Changing a minibinder against a bacterial Aha1-like protein

The target was a bacterial Activator of Hsp90 ATPase homologue 1/2-like C-terminal domain-containing protein: MTNDTTLTISRLIAAPPSAVWNAWSVPENLAKWWIPAPIECEVVTLDLRPGGGFVTRMREAGAADFQPHVDGCFLEAIPEQKLVFTTVLAEGWQPAEPWLALTAILTFEARDGGTLYSARVLHKTPEDSAKHDEMGFYEGWGTAIGQLAGLVEPRG

The starting binder had 65 residues: MSIEDQLFELFKILYKAHKKEMKKLAKKLREEFGLSDEEAKEVTLAETNIFLFRFYKFAHGVLHN

Backbone model:
Amino acid sequence: MTNDTTLTISRLIAAPPSAVWNAWSVPENLAKWWIPAPIECEVVTLDLRPGGGFVTRMREAGAADFQPHVDGCFLEAIPEQKLVFTTVLAEGWQPAEPWLALTAILTFEARDGGTLYSARVLHKTPEDSAKHDEMGFYEGWGTAIGQLAGLVEPRG
Amino acid sequence: MSIEDQLFELFKILYKAHKKEMKKLAKKLREEFGLSDEEAKEVTLAETNIFLFRFYKFAHGVLHN
């Protein structure tokens, strides 16, 4: 579901909210799925609380150096239910100048032993939202969400 | 036009060309190498993720230089 400033993607994951939350909240687990393969993810800071830093880096396999990815701040963290982060604030609510200003609202809704995992990503303007869409929002977020599902779902 | 706007315009050109090459690659993988539709999608998706990362790295370097 998408409007002028918002991009939305959802997936029904066959694992309970606690498992999906664990894949978010444990840095080693987040690093396995957050960035589309084959790009590698490093989780630098994962402080799941209002004002806590959220910092990740990325690289091609075998590269010496990591490049920046997310550098932002959590606004809300409710275990097994909700995460909200933004790129317009860095750790400790510090104003930032991101290349792409956004706020991501992530919900984990229980569904008969599974989880409806949803991301609503808000942008400053319809133009920014359209740019993000054209730069592969659905390809990138869809791949990461599929990796999340693969990590937490029973082998079947 | 800002440097950010120029980078976005460049991205659109390169991504359009990339998608055309991925269509050609997918067809070749299925027809010449016998891959399934699903296998060909997996390969082209990985190539697309690498393309996106490399553009981001390039753009970041330009903006912080």

The site combined a helical face (K131, E134, M135, E139, T143), a loop running from P36 to I39, and a patch around M58, E60, Q67, P68 and W99. The binder's first helix lay against K131, E134 and M135, and its second reached across the rest. Every structure and effect reported here comes from computation, not measurement. Each candidate was made from the incumbent, the best design so far, and replaced it only if predicted to be better.

The first candidate changed F to Y at position 11 and K to M at position 57, and the predicted effect was unfavorable. Y11 added a hydrogen bond to the backbone of target E134, and M57 still lay against target Q67. Elsewhere, binder F53 lost Q67 and binder Y56 lost its hydrogen bond to the target backbone at P68. Neither change could be blamed alone.

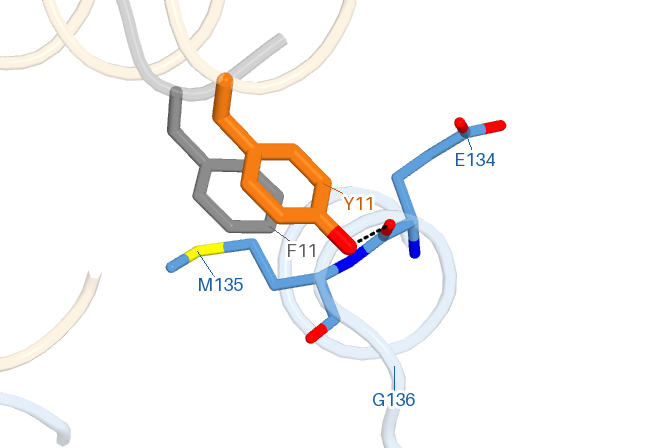
F to Y at position 11, with the old side chain gray, the new one orange, and target E134, M135 and G136 blue. Only one of the repeated predictions is pictured each time, with dashes for its possible hydrogen bonds; the text counts only contacts that most of the models share.

After changes of D to E at position 5, F to Q at 53, Y to L at 56 and H to F at 60, predicted binding was far worse than the incumbent's. The binder could not be placed reliably. Its F53 and Y56 had covered a broad surface including target I39, M58 and W99, so removing both rings was a plausible cause.

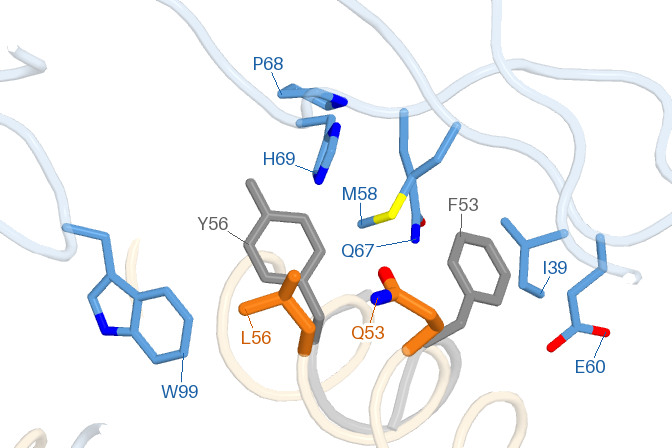
F to Q at position 53 and Y to L at 56, with target I39, M58, P68 and W99.

For E to K at position 4, F to K at 8, F to W at 11 and L to E at 45, the forecast was much worse binding. No dependable complex emerged. Charges had replaced hydrophobic side chains facing target M135 and T143, which may have disrupted the packing of both helices.

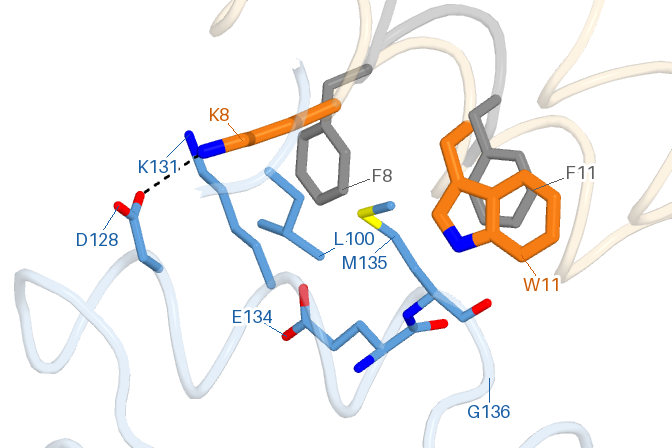
F to K at position 8 and F to W at 11, with target K131, E134 and M135.

With F to E at position 8 alone, modelled recognition of the target was poorer. The ring had rested on target K131, E134 and M135. Glutamate kept the packing only with K131 and brought a negative charge close to E134. Lost packing and repulsion probably outweighed a new salt bridge from binder K12 to E134.

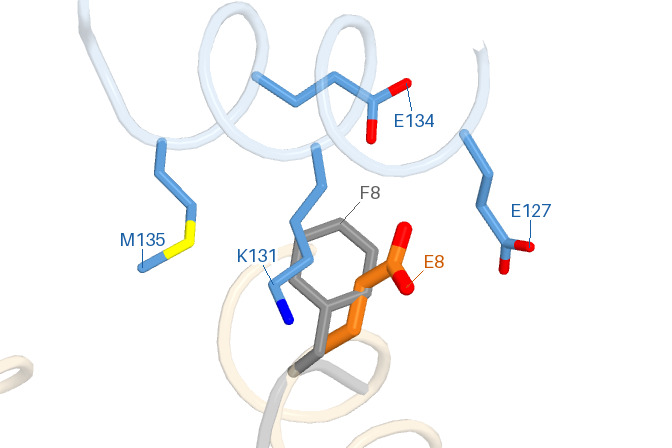
F to E at position 8, with target K131, E134 and M135.

Following H to Y at position 60, the complex showed improved predicted binding. Histidine had only grazed target P68, whereas tyrosine packed against it. Aromatic rings sit well on proline, and the larger ring probably closed the gap. This candidate became the incumbent.

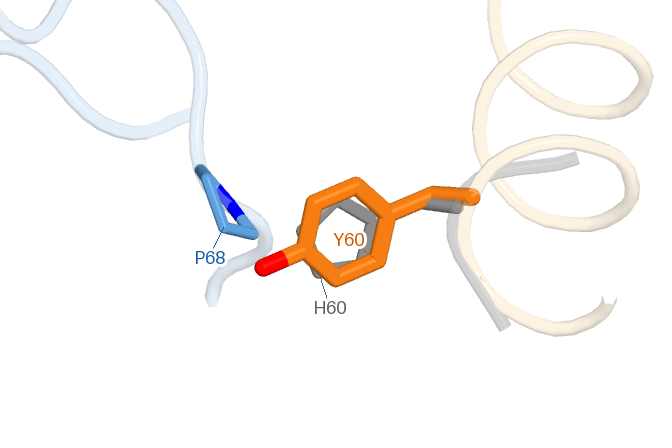
H to Y at position 60, with target P68.

Changing F to Q at position 8 was computed to be unfavorable. Glutamine still met target K131 and M135 and hydrogen-bonded to E134. Since a neutral replacement also fell short, the position seemed to depend on the ring's broad nonpolar face.

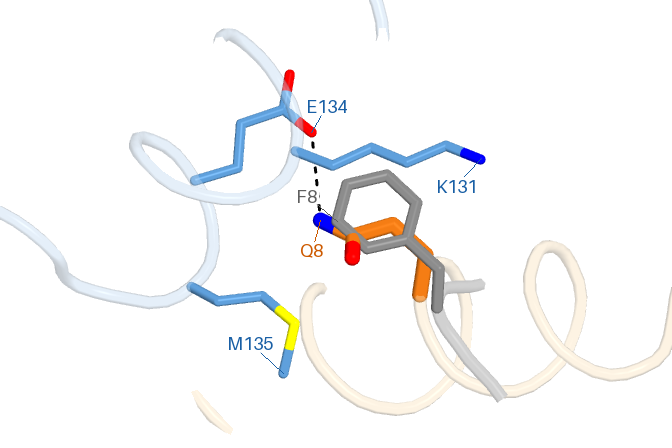
F to Q at position 8, with target K131, E134 and M135.

Expected binding after F to M at position 53 was worse than the incumbent's. Methionine kept target I39, M58 and E60 but gave up R59 and Q67, and binder Y56 lost its hold on P68. A flexible chain apparently could not fill the space of a flat ring.

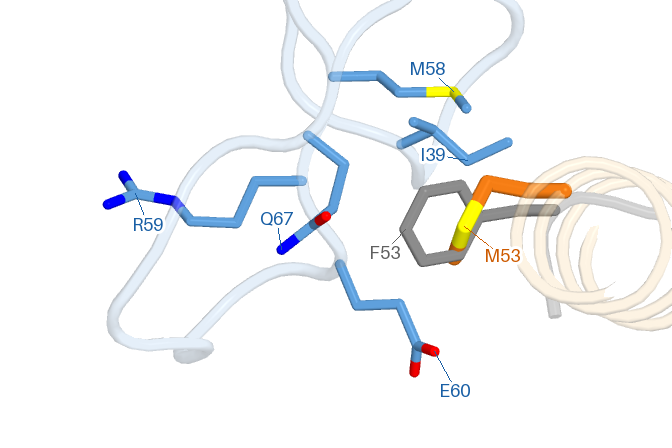
F to M at position 53, with target I39, M58, R59, E60 and Q67.

For L to H at position 45 with N to L at 49, the prediction was weaker binding. H45 gained a hydrogen bond to target T143. L49 stayed on target P36, but its nonpolar side chain could not keep asparagine's hydrogen bond to the A37 backbone, which may have been the costlier half of the exchange.

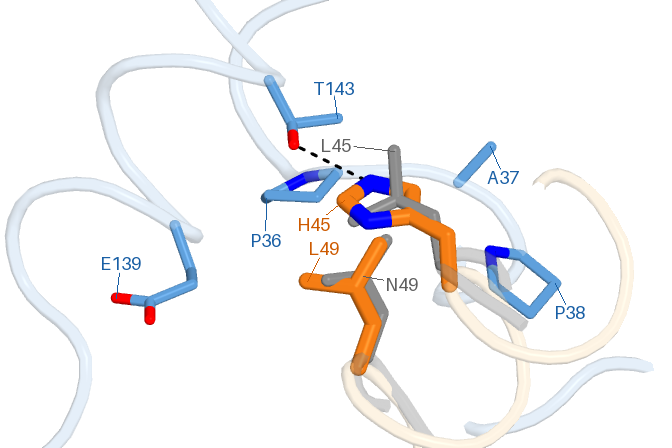
L to H at position 45 and N to L at 49, with target P36, A37 and T143.

In the candidate with Y to F at position 56, predicted recognition was intact. Phenylalanine retained target M58 and W99 while losing both the packing and the hydrogen bond at P68. The hydroxyl therefore appeared dispensable, but with no gain the incumbent stood.

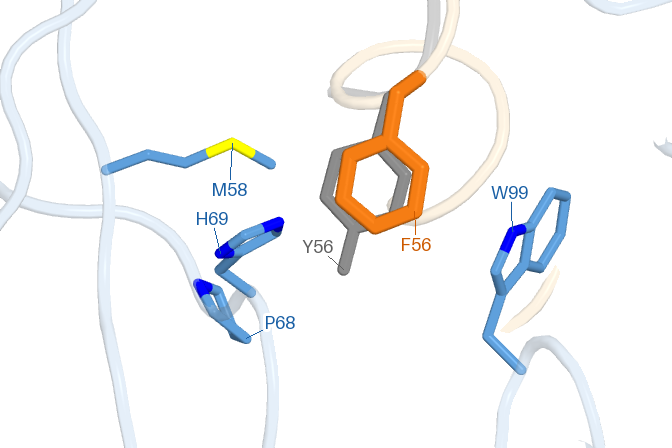
Y to F at position 56, with target M58, P68 and W99.

Following N to H at position 49, the modelled complex showed improved binding. Histidine preserved the contact with target P36 and the hydrogen bond to the A37 backbone, and also packed against and hydrogen-bonded to T143. A polar ring seemed well suited to bridging loop and helix. H49 was carried forward.

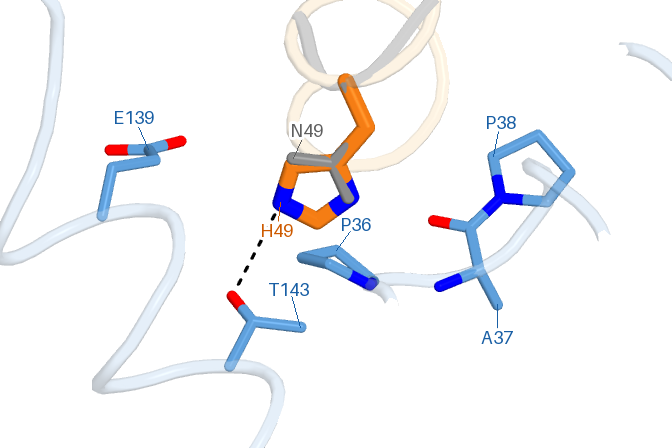
N to H at position 49, with target P36, A37 and T143.

Combining F to M at position 11, Y to D at 15, I to F at 50 and R to T at 54 was predicted to be strongly unfavorable. The binder's placement was too uncertain to read contacts from. Possible causes included removal of the salt bridge between R54 and target E60, and a new acid near target E134 and E139.

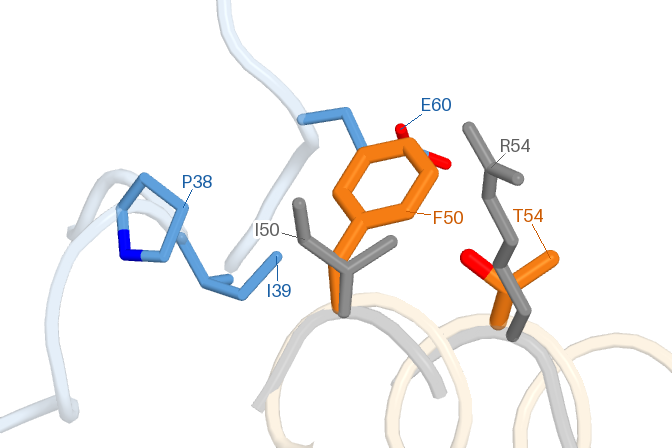
I to F at position 50 and R to T at 54, laid onto the earlier design's pose, with target P38, I39 and E60.

After Y to R at position 15 and A to S at 59, computed binding was better than the incumbent's. Tyrosine had merely brushed target E134 and E139, whereas arginine formed a salt bridge with E139. Serine replaced alanine's packing on target W99 with a hydrogen bond. Either could have supplied the gain, which came although binder H49 lost its bond to A37. Both changes were kept.

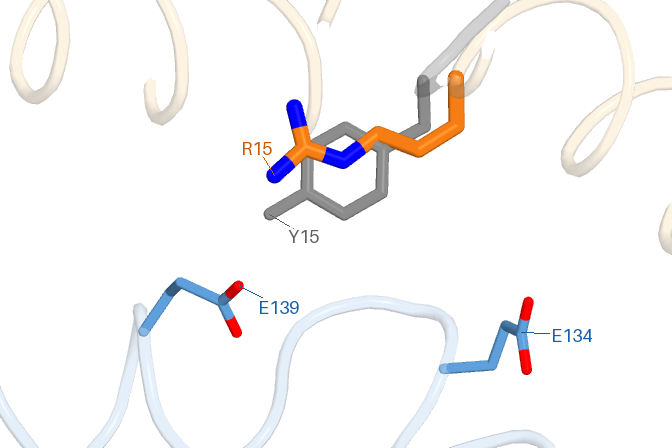
Y to R at position 15, with target E134 and E139.

The forecast for F to I at position 55 was worse binding. In the incumbent, F55 had come to rest on target M135, and the shorter, branched isoleucine made no lasting contact. Binder F8 also lost M135, suggesting that the rings supported each other around this methionine.

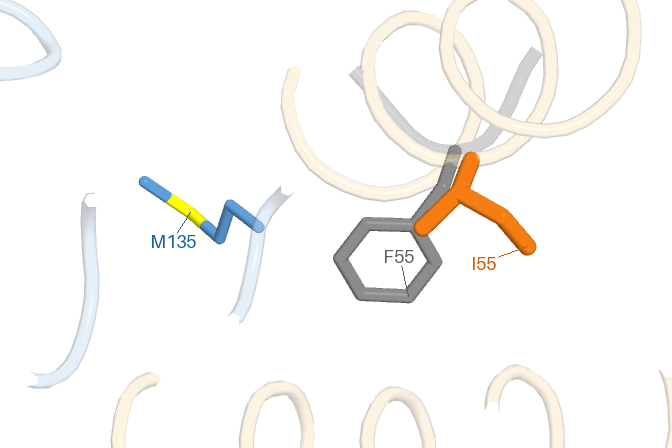
F to I at position 55, with target M135.

With L to M at position 52 and R to F at 54, modelled recognition was far poorer. M52 settled against target M135, but F54 found no steady partner, where arginine had packed and paired with target E60. The lost salt bridge was the likelier cause, although the changes were not tested separately.

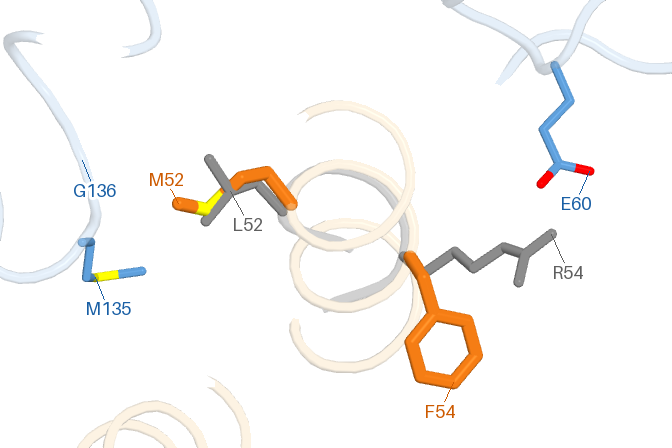
L to M at position 52 and R to F at 54, with target E60, M135 and G136.

Following G to N at position 61, predicted binding was essentially unchanged. Glycine had made no stable contact and asparagine only skimmed target Q67, so the position seemed peripheral. The incumbent remained.

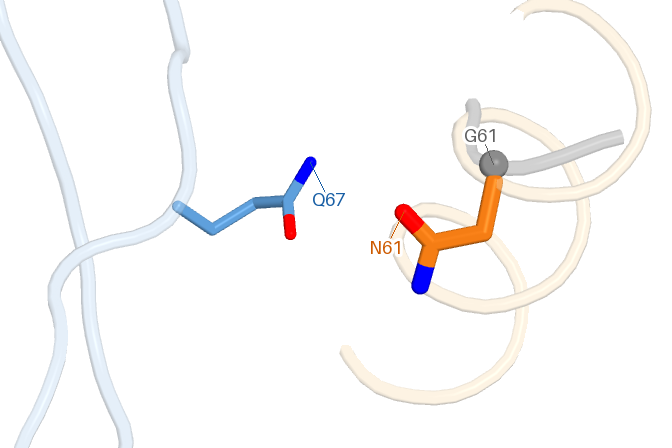
G to N at position 61, with target Q67.

Changing D to S at position 5, F to H at 8, F to L at 11 and Y to E at 56 was computed to be highly unfavorable. The salt bridge to target K131 vanished, H8 failed to reach target M135, and E56 gave up target M58, Q67 and P68. L11 kept its partners, but binder S59 and Y60 lost theirs. The damage was probably spread across both helices.

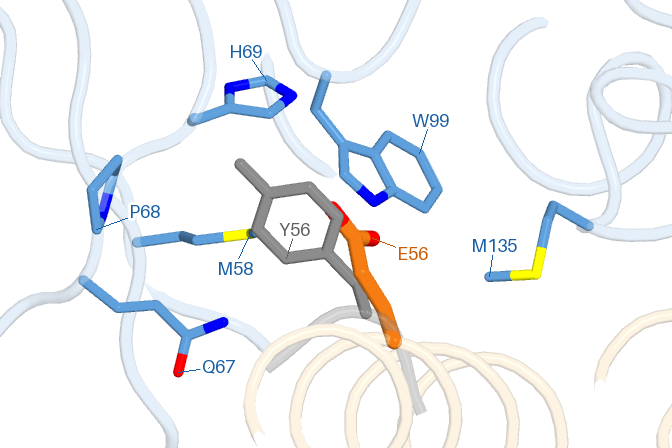
Y to E at position 56, with target M58, Q67, P68, W99 and M135.

After I to V at position 13, F to E at 33, L to Y at 52 and G to N at 61, expected binding surpassed the incumbent's. Leucine had scarcely reached target M135 and G136. Tyrosine packed against both and against E139, to which it also hydrogen-bonded. V13 and E33 lay outside the interface and N61 had been neutral alone, making Y52 the likeliest contributor, though it was never isolated. All four changes were kept.

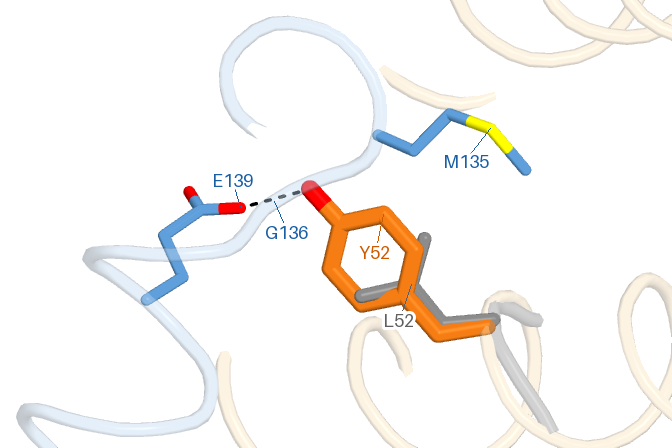
L to Y at position 52, with target M135, G136 and E139.

For L to K at position 45, the prediction was little or no change. Lysine lay more closely on target T143 than leucine had, but the contact brought no evident benefit, and L45 stayed.

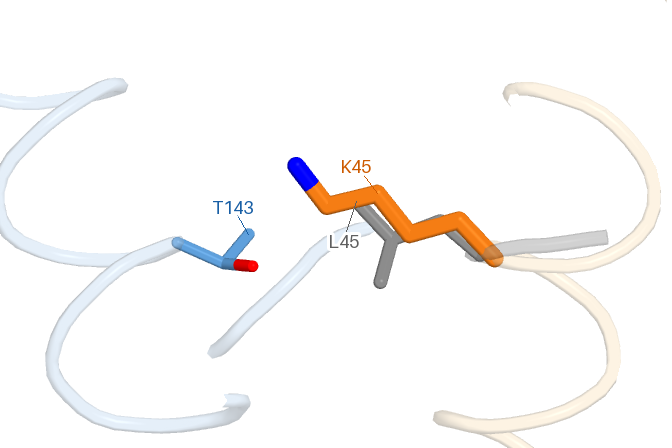
L to K at position 45, with target T143.

The best design thus carried V13, R15, E33, H49, Y52, S59, Y60 and N61. It had a confidently modelled interface and was predicted to bind far better than the start: MSIEDQLFELFKVLRKAHKKEMKKLAKKLREEEGLSDEEAKEVTLAETHIFYFRFYKFSYNVLHN

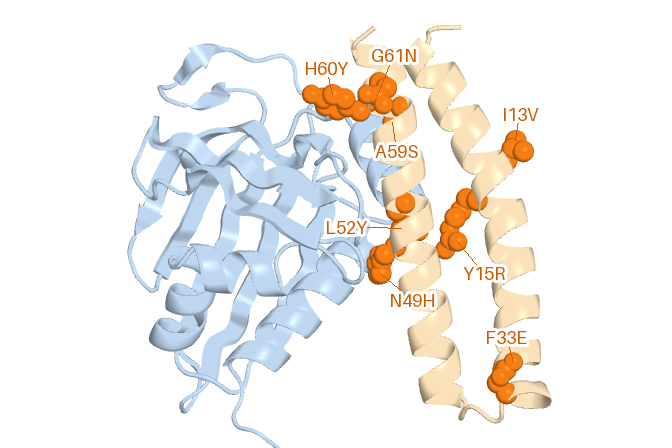
The final complex, with the target pale blue, the binder pale orange, and side chains that differ from the start as orange spheres.

On the binder's first helix, the predictions favored hydrophobic packing from F8 and F11 on target M135, flanked by complementary charges: D5 for K131 and R15 for E139. On the second, they favored aromatic rings, with F53 over target I39 and M58, F55 on M135, tyrosine or phenylalanine at 56 on M58 and W99, and Y60 on P68. Polar partners completed the interface, with binder H49 at target T143, Y52 at E139, R54 at E60 and S59 at W99. The evidence for positions 5, 11, 15, 52, 54 and 59 came only from combined changes, while 45 and 61 tolerated the single changes tried. The predictions argued against polar side chains at 8, aliphatic replacements for the rings at 53 and 55, and combinations that removed R54 or the ring at 56.